How does a protein grip a site where greasy side chains, backbone groups and charges lie side by side? That is the problem posed by a DUF2147 domain-containing protein from Hyphomicrobiales. Its strands and loops present leucine, isoleucine and valine around a pair of glycines, along with lysine, arginine and aspartate. A partner has to cover the nonpolar surface without leaving buried polar groups unpaired.

The target sequence is MKQAFLAAVGLALLAFPAQAQSADPSGTWLTQSGDTRVRIAKCGAVYCGTIVTSTFQKDTNNADPSLRDRAIVGVRMIWDLKSDGEGYSGQLYNPQDGKTYTGKLKVMSPTTLQLSGCVLGGLICRGQTWTKAN

The starting design, a 93-residue minibinder, is SNMTSAEVNALFAEEMRQVRADMMREFPEVTEEEMDQLIALARQRFNERIDDKIPIPGDDNGLDPEIQVRMIAAIFRVLLREAIREYLAAKNQ

Folding the sequences together gives this model.
Amino acid sequence: MKQAFLAAVGLALLAFPAQAQSADPSGTWLTQSGDTRVRIAKCGAVYCGTIVTSTFQKDTNNADPSLRDRAIVGVRMIWDLKSDGEGYSGQLYNPQDGKTYTGKLKVMSPTTLQLSGCVLGGLICRGQTWTKAN
Amino acid sequence: SNMTSAEVNALFAEEMRQVRADMMREFPEVTEEEMDQLIALARQRFNERIDDKIPIPGDDNGLDPEIQVRMIAAIFRVLLREAIREYLAAKNQ
Repeated sequence: MKQAFLAAVGLALLAFPAQAQSADPSGTWLTQSGDTRVRIAKCGAVYCGTIVTSTFQKDTNNADPSLRDRAIVGVRMIWDLKSDGEGYSGQLYNPQDGKTYTGKLKVMSPTTLQLSGCVLGGLICRGQTWTKAN
Repeated sequence: SNMTSAEVNALFAEEMRQVRADMMREFPEVTEEEMDQLIALARQRFNERIDDKIPIPGDDNGLDPEIQVRMIAAIFRVLLREAIREYLAAKNQ
């Protein structure tokens, strides 16, 4: 009278591989020297970084003399920042020396990121730690 | 006088192509994939040992950028040959 069917439940576990993703670099960040705040945000399909506050008034070290009188606030110093392995790669303008580098960025914690300017295909890099700002 | 950052990077890329080609000729038993891995190791060793000790080519440092790039390529060649020899010695044991 009672049927004891042991249904062999073949549970097909669809295990998708976890993909490592670069942590979101968005936010306002204080430069290592403490003199400048940079807002990183999406600009289209990539990230850009714009100076939002600075103790400096003008972009006086720019290699182009016609740009030296521009306000430093509003300067886009990071652009084309795309995911690249565990971090990001893009372009980095450094107002302190007026030069543009390949930028490498990695979010190290919720409040810190590492930003490097690189030359020679990334063989020579100089880095900074930026901290989350309010 | 001074080279642009783009010219410096282009010169270095040409030097690296030449280094790779020379190492493939010197070590014909090394495959393309093995060479790529050994180059990655040599780059890591360069960053650990050398990077912080040299001026950036094309900076306002009074040094000829072309000479600086060629010296950097020469240092890298030494590190890469060392890495290849270590790899082959270990592989043959």

All structures and binding effects here are model predictions, and experiments might show something different. Each trial edits the binder and is compared with the parent, meaning the best design so far.

Is binding to the target preserved when R43I and I72L are made together? Yes, predicted binding is essentially preserved. In binder helix 2, Arg43 hydrogen-bonds to the backbone of target Gly121 and rests against Leu123; isoleucine keeps only the nonpolar contact. In helix 3, Leu72 just grazes target Leu120 and Ile124, where Ile72 sits snugly. Binder Asp51 also loses contacts, while Pro57 reaches target Leu120. The contacts do not explain why these losses cost so little. Neither edit is kept.

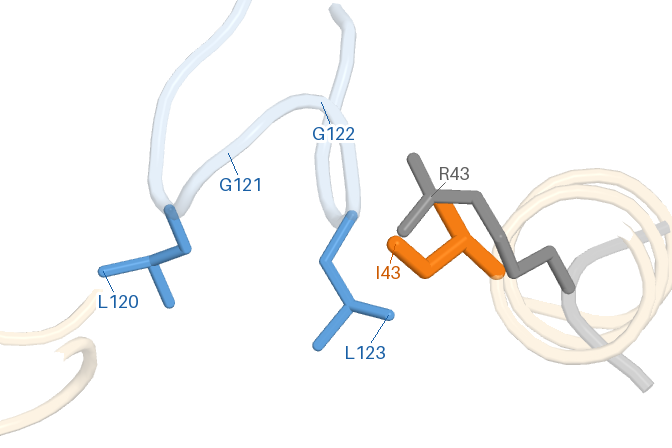
R43I beside target Leu120, Gly121, Gly122 and Leu123, with the old side chain gray, the new one orange and the target residues blue. Here and below, any dashes link polar atoms that lie close in one sampled model; a bond that most other predictions lack is treated as absent in the text.

After D51A, does the binder attach better than before? No, it is predicted to attach about as before. Alanine in helix 2 keeps the main-chain hydrogen bond to target Arg126, but gives up aspartate's salt bridge to that residue, its contact with Ile124 and its bond to the Cys125 backbone. Binder Asn47 loses its bond to target Leu123, and binder Pro57 meets target Leu120. The aspartate side chain seems to bring little net benefit. The parent stays.

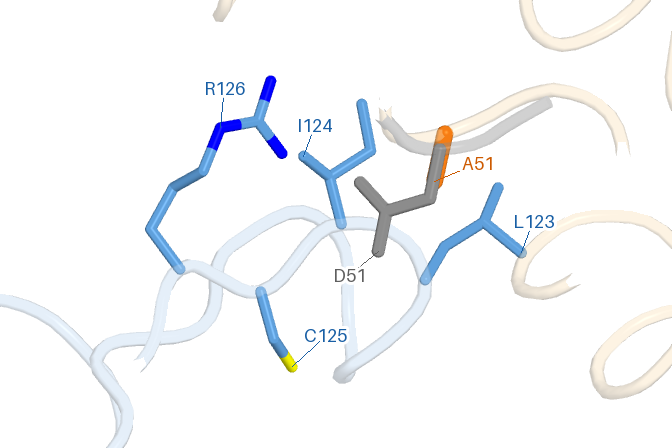
D51A with target Leu123, Ile124, Cys125 and Arg126.

Is D59W likely to strengthen binding? No, it is predicted to weaken it. Asp59, in the binder loop after helix 2, forms a salt bridge with target Lys99. Tryptophan removes the charge and adds bulk, either of which could matter, but the variant cannot be placed reliably on the target. The edit is dropped.

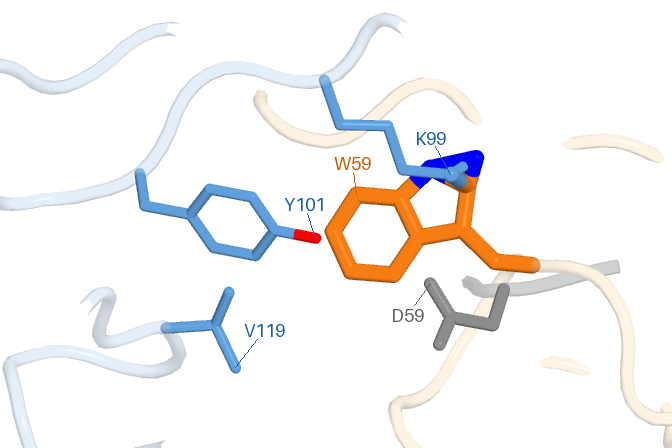
D59W with target Lys99, Tyr101 and Val119.

What do N9D and D51A together do to recognition of the target? Predicted recognition looks essentially the same. In helix 1, Asp9 hydrogen-bonds to the backbone of target Leu120, as Asn9 does. Ala51 loses the salt bridge and the bond to target Cys125, but still touches Ile124 and bonds to Arg126 through its main chain. Binder Pro57 gains contact with target Leu120. Much of the arrangement survives, which may explain the tolerance. The parent is unchanged.

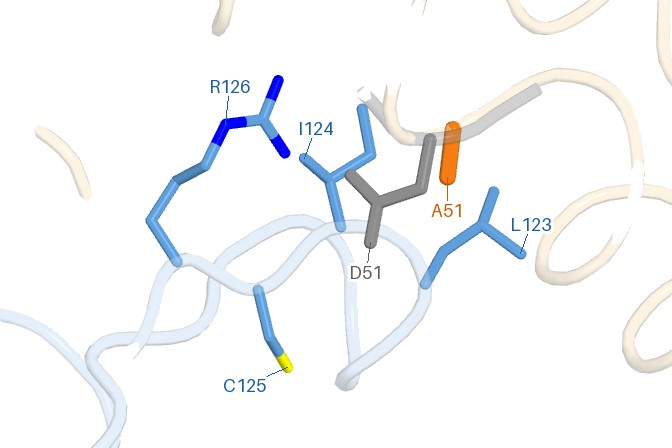
The D51A edit of this pair, with target Leu123, Ile124, Cys125 and Arg126.

Gain, loss or no change from F12V with D59F? A large predicted loss. In the parent, Phe12 of helix 1 lies against target Leu120 and Leu123, and Asp59 pairs with target Lys99. Valine has far less reach than the ring, and phenylalanine cannot form a salt bridge. The variant's contacts are uncertain, and the loss cannot be divided between the edits. Both are set aside.

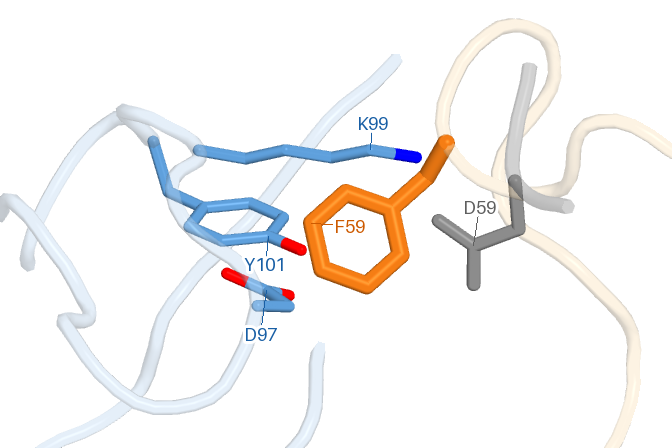
D59F laid onto the parent's pose, with target Asp97, Lys99 and Tyr101.

F12D with D51L would impair recognition of the target: true or false? True, predicted recognition is severely impaired. A charge replaces the ring that covers target Leu120 and Leu123, while leucine removes the carboxylate that pairs with target Arg126. Burying an acid among leucines is usually costly, but this trial gives no dependable structure and isolates neither edit. The parent stands.

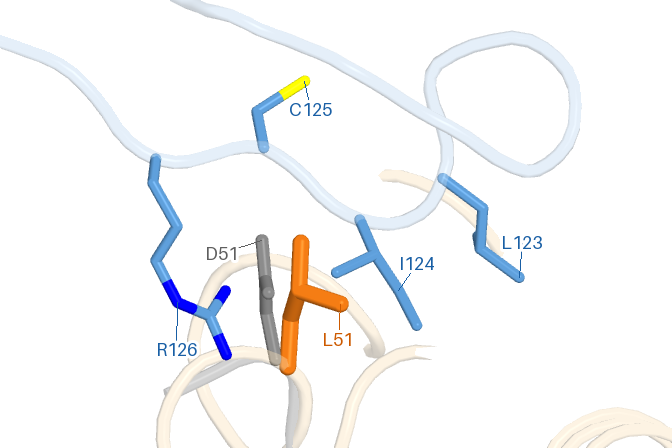
D51L laid onto the parent's pose, with target Leu123, Ile124, Cys125 and Arg126.

Is binding preserved in the G58E variant? No, predicted binding is greatly reduced. Gly58 in the binder loop hydrogen-bonds through its main chain to target Lys99. An acid near a lysine might look attractive, yet the variant finds no clear position on the target. Perhaps the loop needs a bend or a close approach that glycine allows. Gly58 stays.

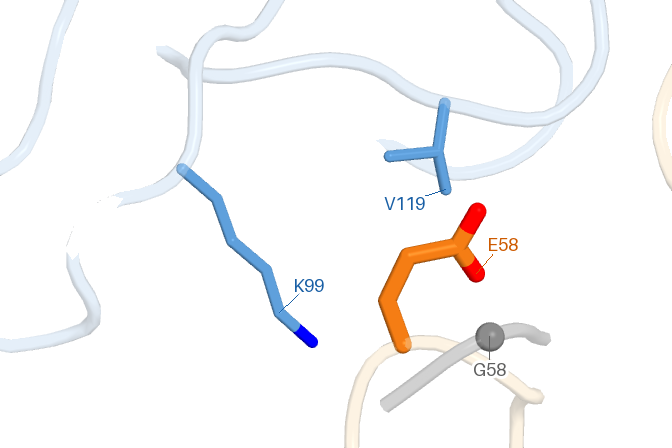
G58E with target Lys99 and Val119.

Does the binder attach better after F12L and I56V? No, it is predicted to attach far less well. Both edits keep a nonpolar side chain but shrink it, one where Phe12 meets target Leu120 and Leu123, the other where loop residue Ile56 leans on target Arg126. The new contacts are unresolved, but greasiness alone appears insufficient at one or both positions. Neither edit goes forward.

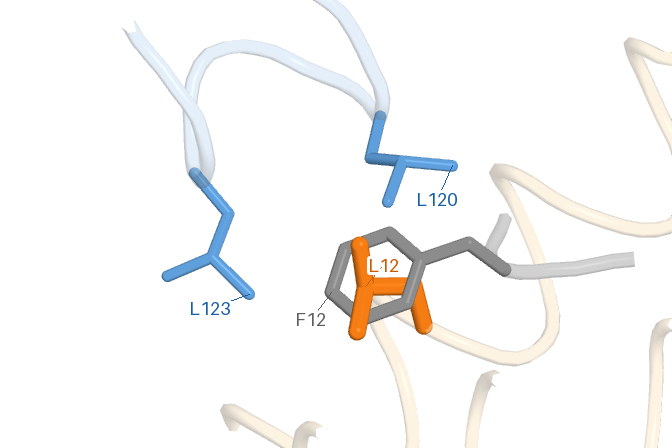
F12L with target Leu120 and Leu123.

Is D60W likely to strengthen binding? No, it is expected to weaken it sharply. Asp60 in the binder loop has no lasting contact with the target in this parent, and the variant's placement is uncertain, so contacts do not explain the result. An effect on the loop's shape or charge is possible. Asp60 is retained.

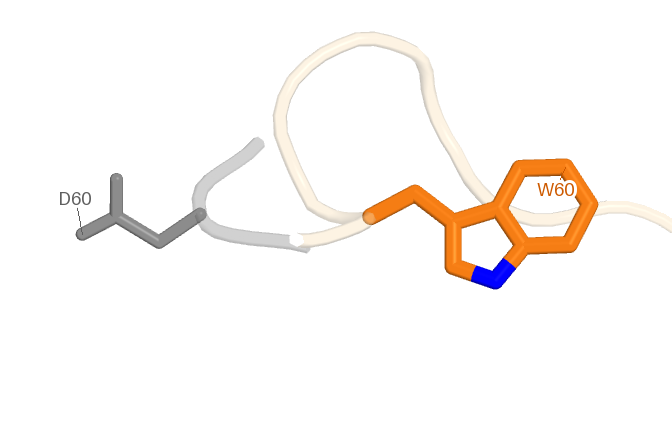
D60W laid onto the parent's pose, with no target residue close enough to be drawn.

How do V8Q and F12Y affect recognition of the target? Predicted recognition suffers. In helix 1 of the parent, Val8 brushes target Leu120, and Phe12 covers both Leu120 and Leu123. The edits bring an amide and a hydroxyl toward this nonpolar patch, which may suit it poorly, although no trustworthy structure shows which matters. Both are dropped.

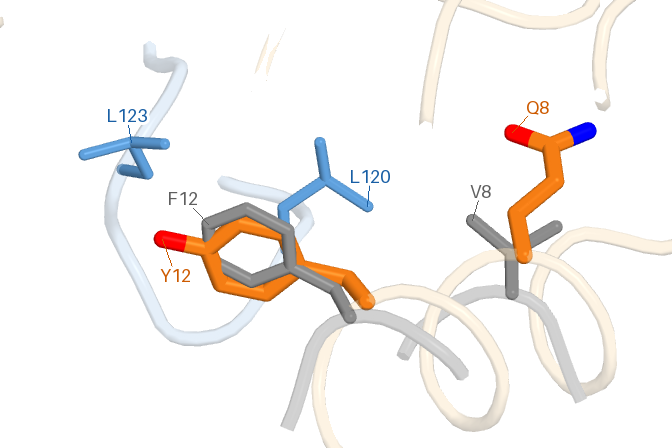
F12Y and V8Q with target Leu120 and Leu123.

Gain, loss or no change from F12M? A large loss in predicted binding, this time traceable to position 12 alone. Methionine is nonpolar but flexible, and the variant has no well-defined fit. The broad, rigid face of phenylalanine probably covers target Leu120 and Leu123 in a way that a slender chain cannot. Phe12 stays.

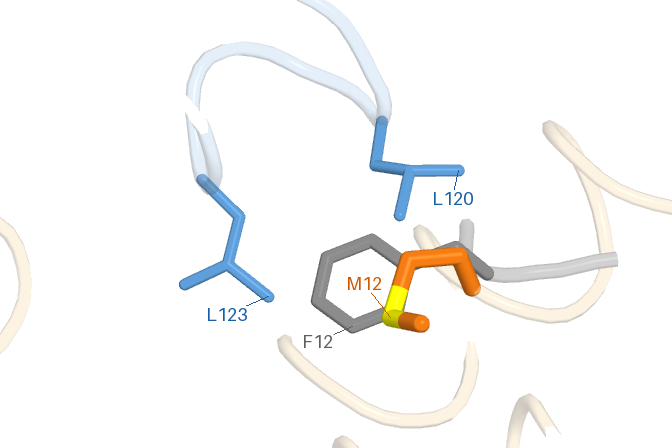
F12M with target Leu120 and Leu123.

Is it true that I72R would impair recognition? Yes, modelled recognition is badly impaired. Ile72 in helix 3 nestles against target Leu120 and Ile124; where arginine would sit is unclear. Since leucine is tolerated here alongside R43I, the likely trouble is a long, charged side chain in a nonpolar space. The edit is discarded.

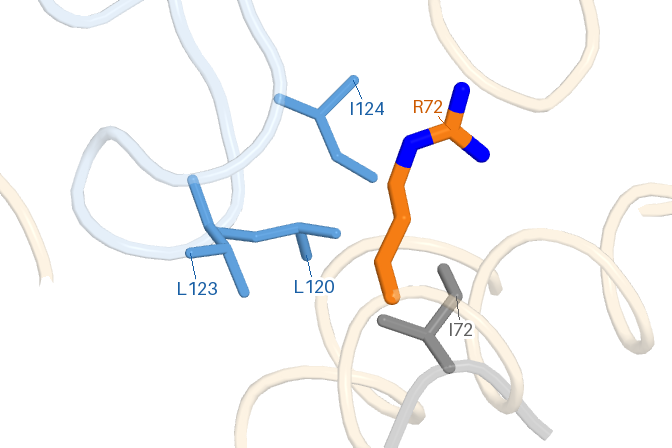
I72R with target Leu120, Leu123 and Ile124.

Is binding preserved with N47Q and F76M? It is predicted to be preserved and improved. In helix 2, Asn47 bonds to the backbone of target Leu123. The longer Gln47 keeps that bond, reaches the Gly122 backbone and also lies against Leu123. In helix 3, Met76 settles onto the same leucine, which Phe76 only skims. Contact with target Ile124 shifts from binder Ile54 to Pro57. A closer fit around Leu123 plausibly explains the gain, though neither edit can claim it alone. This variant becomes the parent.

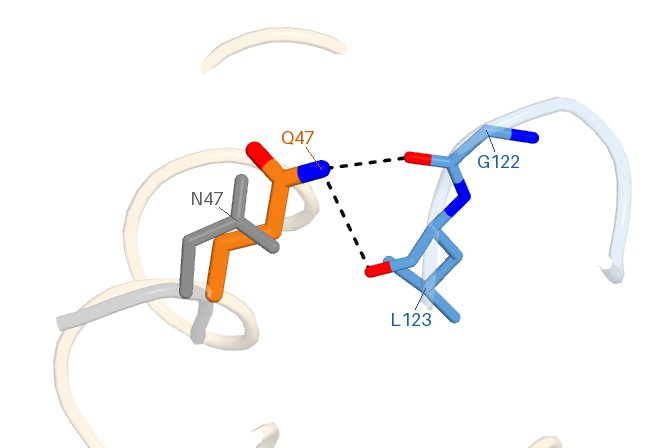
N47Q with target Gly122 and Leu123.

After R43D, does the binder attach better? No, it is computed to attach much less well. Arg43 bonds to the backbone of target Gly121 and lies along Leu123, whereas the variant has no reliable placement. Isoleucine, tolerated here with I72L in the starting design, keeps the leucine contact without the hydrogen bond. That suggests the harm comes from losing nonpolar cover or from putting an acid near backbone carbonyls. Arg43 remains.

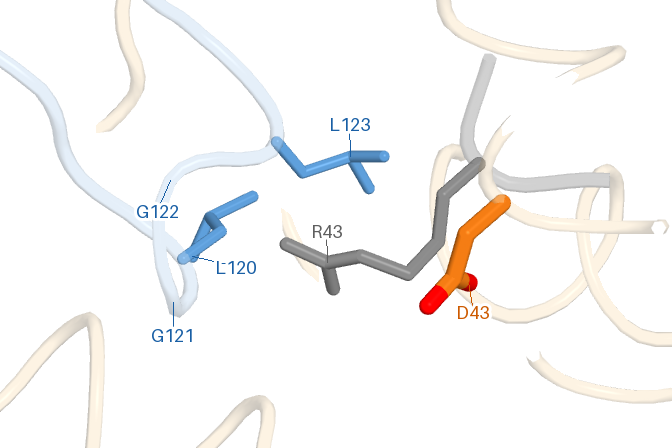
R43D with target Leu120, Gly121, Gly122 and Leu123.

Are F12I and D51W together likely to strengthen binding? No, they are predicted to weaken it greatly. Isoleucine replaces the ring over target Leu120 and Leu123, and bulky tryptophan replaces the acid beside target Ile124, Cys125 and Arg126. The resulting contacts are uncertain. The loss fits the other Phe12 replacements, so it says little about tryptophan itself. Neither edit is kept.

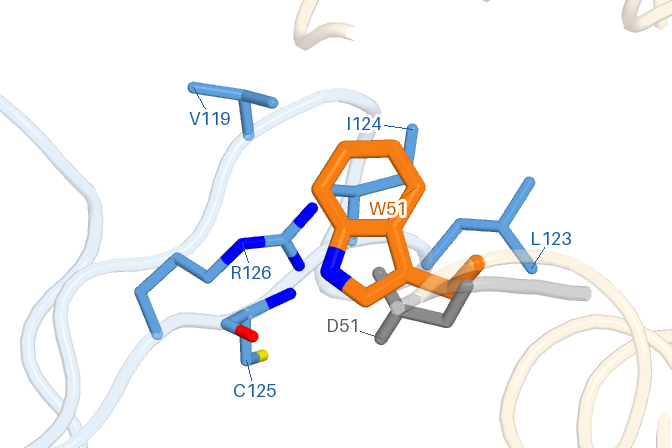
D51W laid onto the parent's pose, with target Val119, Leu123, Ile124, Cys125 and Arg126.

What does D51A do to recognition now that the parent carries Gln47 and Met76? Predicted recognition improves. Ala51 keeps only its main-chain bond to target Arg126, giving up the salt bridge and the contacts with Ile124 and Cys125. Binder Ile54 regains target Ile124 as Pro57 leaves it, binder Ile56 reaches target Val119, and binder Gln47 loses its bond to the target Leu123 backbone. A smaller side chain may let the loop's isoleucines settle closer. The same edit is neutral in the starting design, so its value appears to depend on its surroundings. This variant is the new parent.

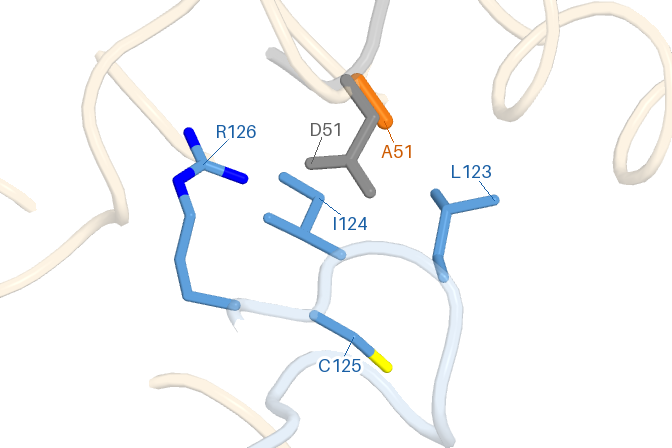
D51A shown near target Leu123, Ile124, Cys125 and Arg126.

Gain, loss or no change from S5I? A predicted gain. In the parent, Ser5 of helix 1 hydrogen-bonds to the backbone of target Thr100. Isoleucine trades that bond for packing across target Lys99, Thr100, Tyr101 and Val119, probably burying more nonpolar strand surface. Elsewhere, binder Gln47 recovers its bond to target Leu123, binder Asp60 forms a salt bridge with target Lys99, and binder Asp59 no longer sits near the like charge of target Asp97. These shifts may contribute too. S5I is carried forward.

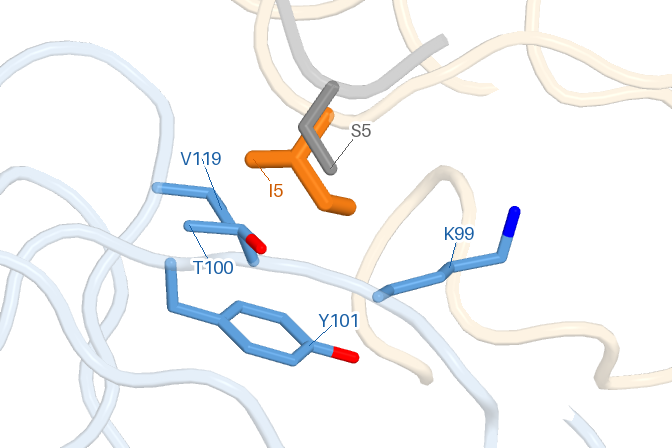
S5I with target Lys99, Thr100, Tyr101 and Val119.

M3R would impair recognition: true or false? False, predicted recognition stays steady. Met3, in the loop ahead of helix 1, bonds to target Lys99 through its main chain, and Arg3 does likewise, so the side chain seems to matter little. Binder Pro57 picks up contact with target Ile124 without evident benefit. The parent keeps Met3.

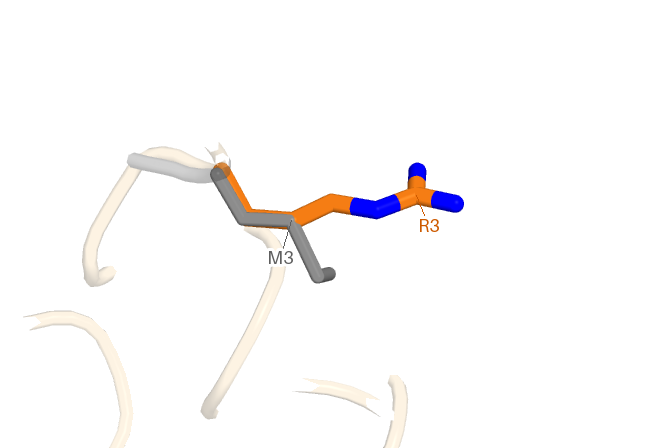
M3R, with no target residue close enough to be drawn.

Is binding preserved in the M76W variant? No, predicted binding is reduced. Met76 in helix 3 fits against target Leu123, while tryptophan, though larger, makes only glancing contact. Binder Gln47 also loses its bond to that leucine's backbone. Phenylalanine makes similarly faint contact here, so a flexible chain may fit this space better than a rigid ring. The edit is dropped.

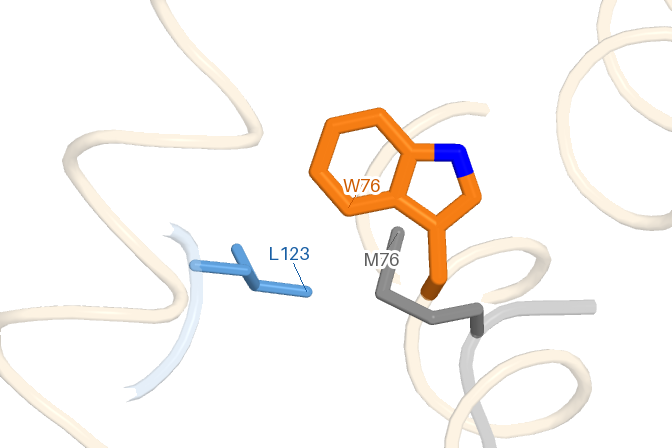
M76W with target Leu123.

The best design overall carries S5I, N47Q, D51A and F76M. It is predicted to bind far better than the starting design, and its interface is modelled with confidence.

Its sequence is SNMTIAEVNALFAEEMRQVRADMMREFPEVTEEEMDQLIALARQRFQERIADKIPIPGDDNGLDPEIQVRMIAAIMRVLLREAIREYLAAKNQ

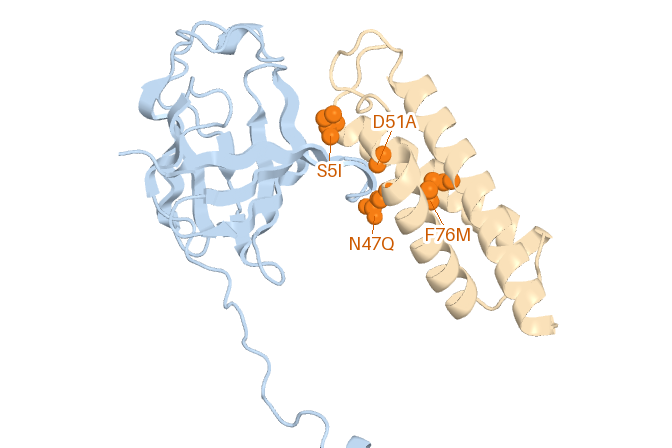
The whole final complex, with the target pale blue, the binder pale orange and the side chains that differ from the start as orange spheres.

What, then, does this target want from a binder? The predictions favor closely fitted nonpolar cover for target Leu120, Leu123 and Ile124. On the binder, that means phenylalanine at 12, where every variant with a replacement fares worse, supported by Phe46, an aliphatic residue at 72 and flexible methionine at 76. Binder Ile54 and Ile56 extend the cover along the strands, and isoleucine at 5 spreads it over target Lys99 to Tyr101 and Val119.

Around this core, the favored design hydrogen-bonds to the target backbone from Leu120 to Leu123 through binder Asn9, Arg43 and Gln47, though glutamine's benefit is seen only together with Met76. The binder's own main chain holds target Arg126 from positions 51 and 54, and target Lys99 from positions 3 and 58. Once Gln47 and Met76 are present, a small alanine at 51 is preferred to a salt-bridging aspartate. The loop does best with glycine at 58 and aspartates at 59 and 60.

The predictions argue against replacing binder Phe12, putting an acid at 43 or arginine at 72, exchanging Gly58 for glutamate, or introducing bulky tryptophan at 59, 60 or 76.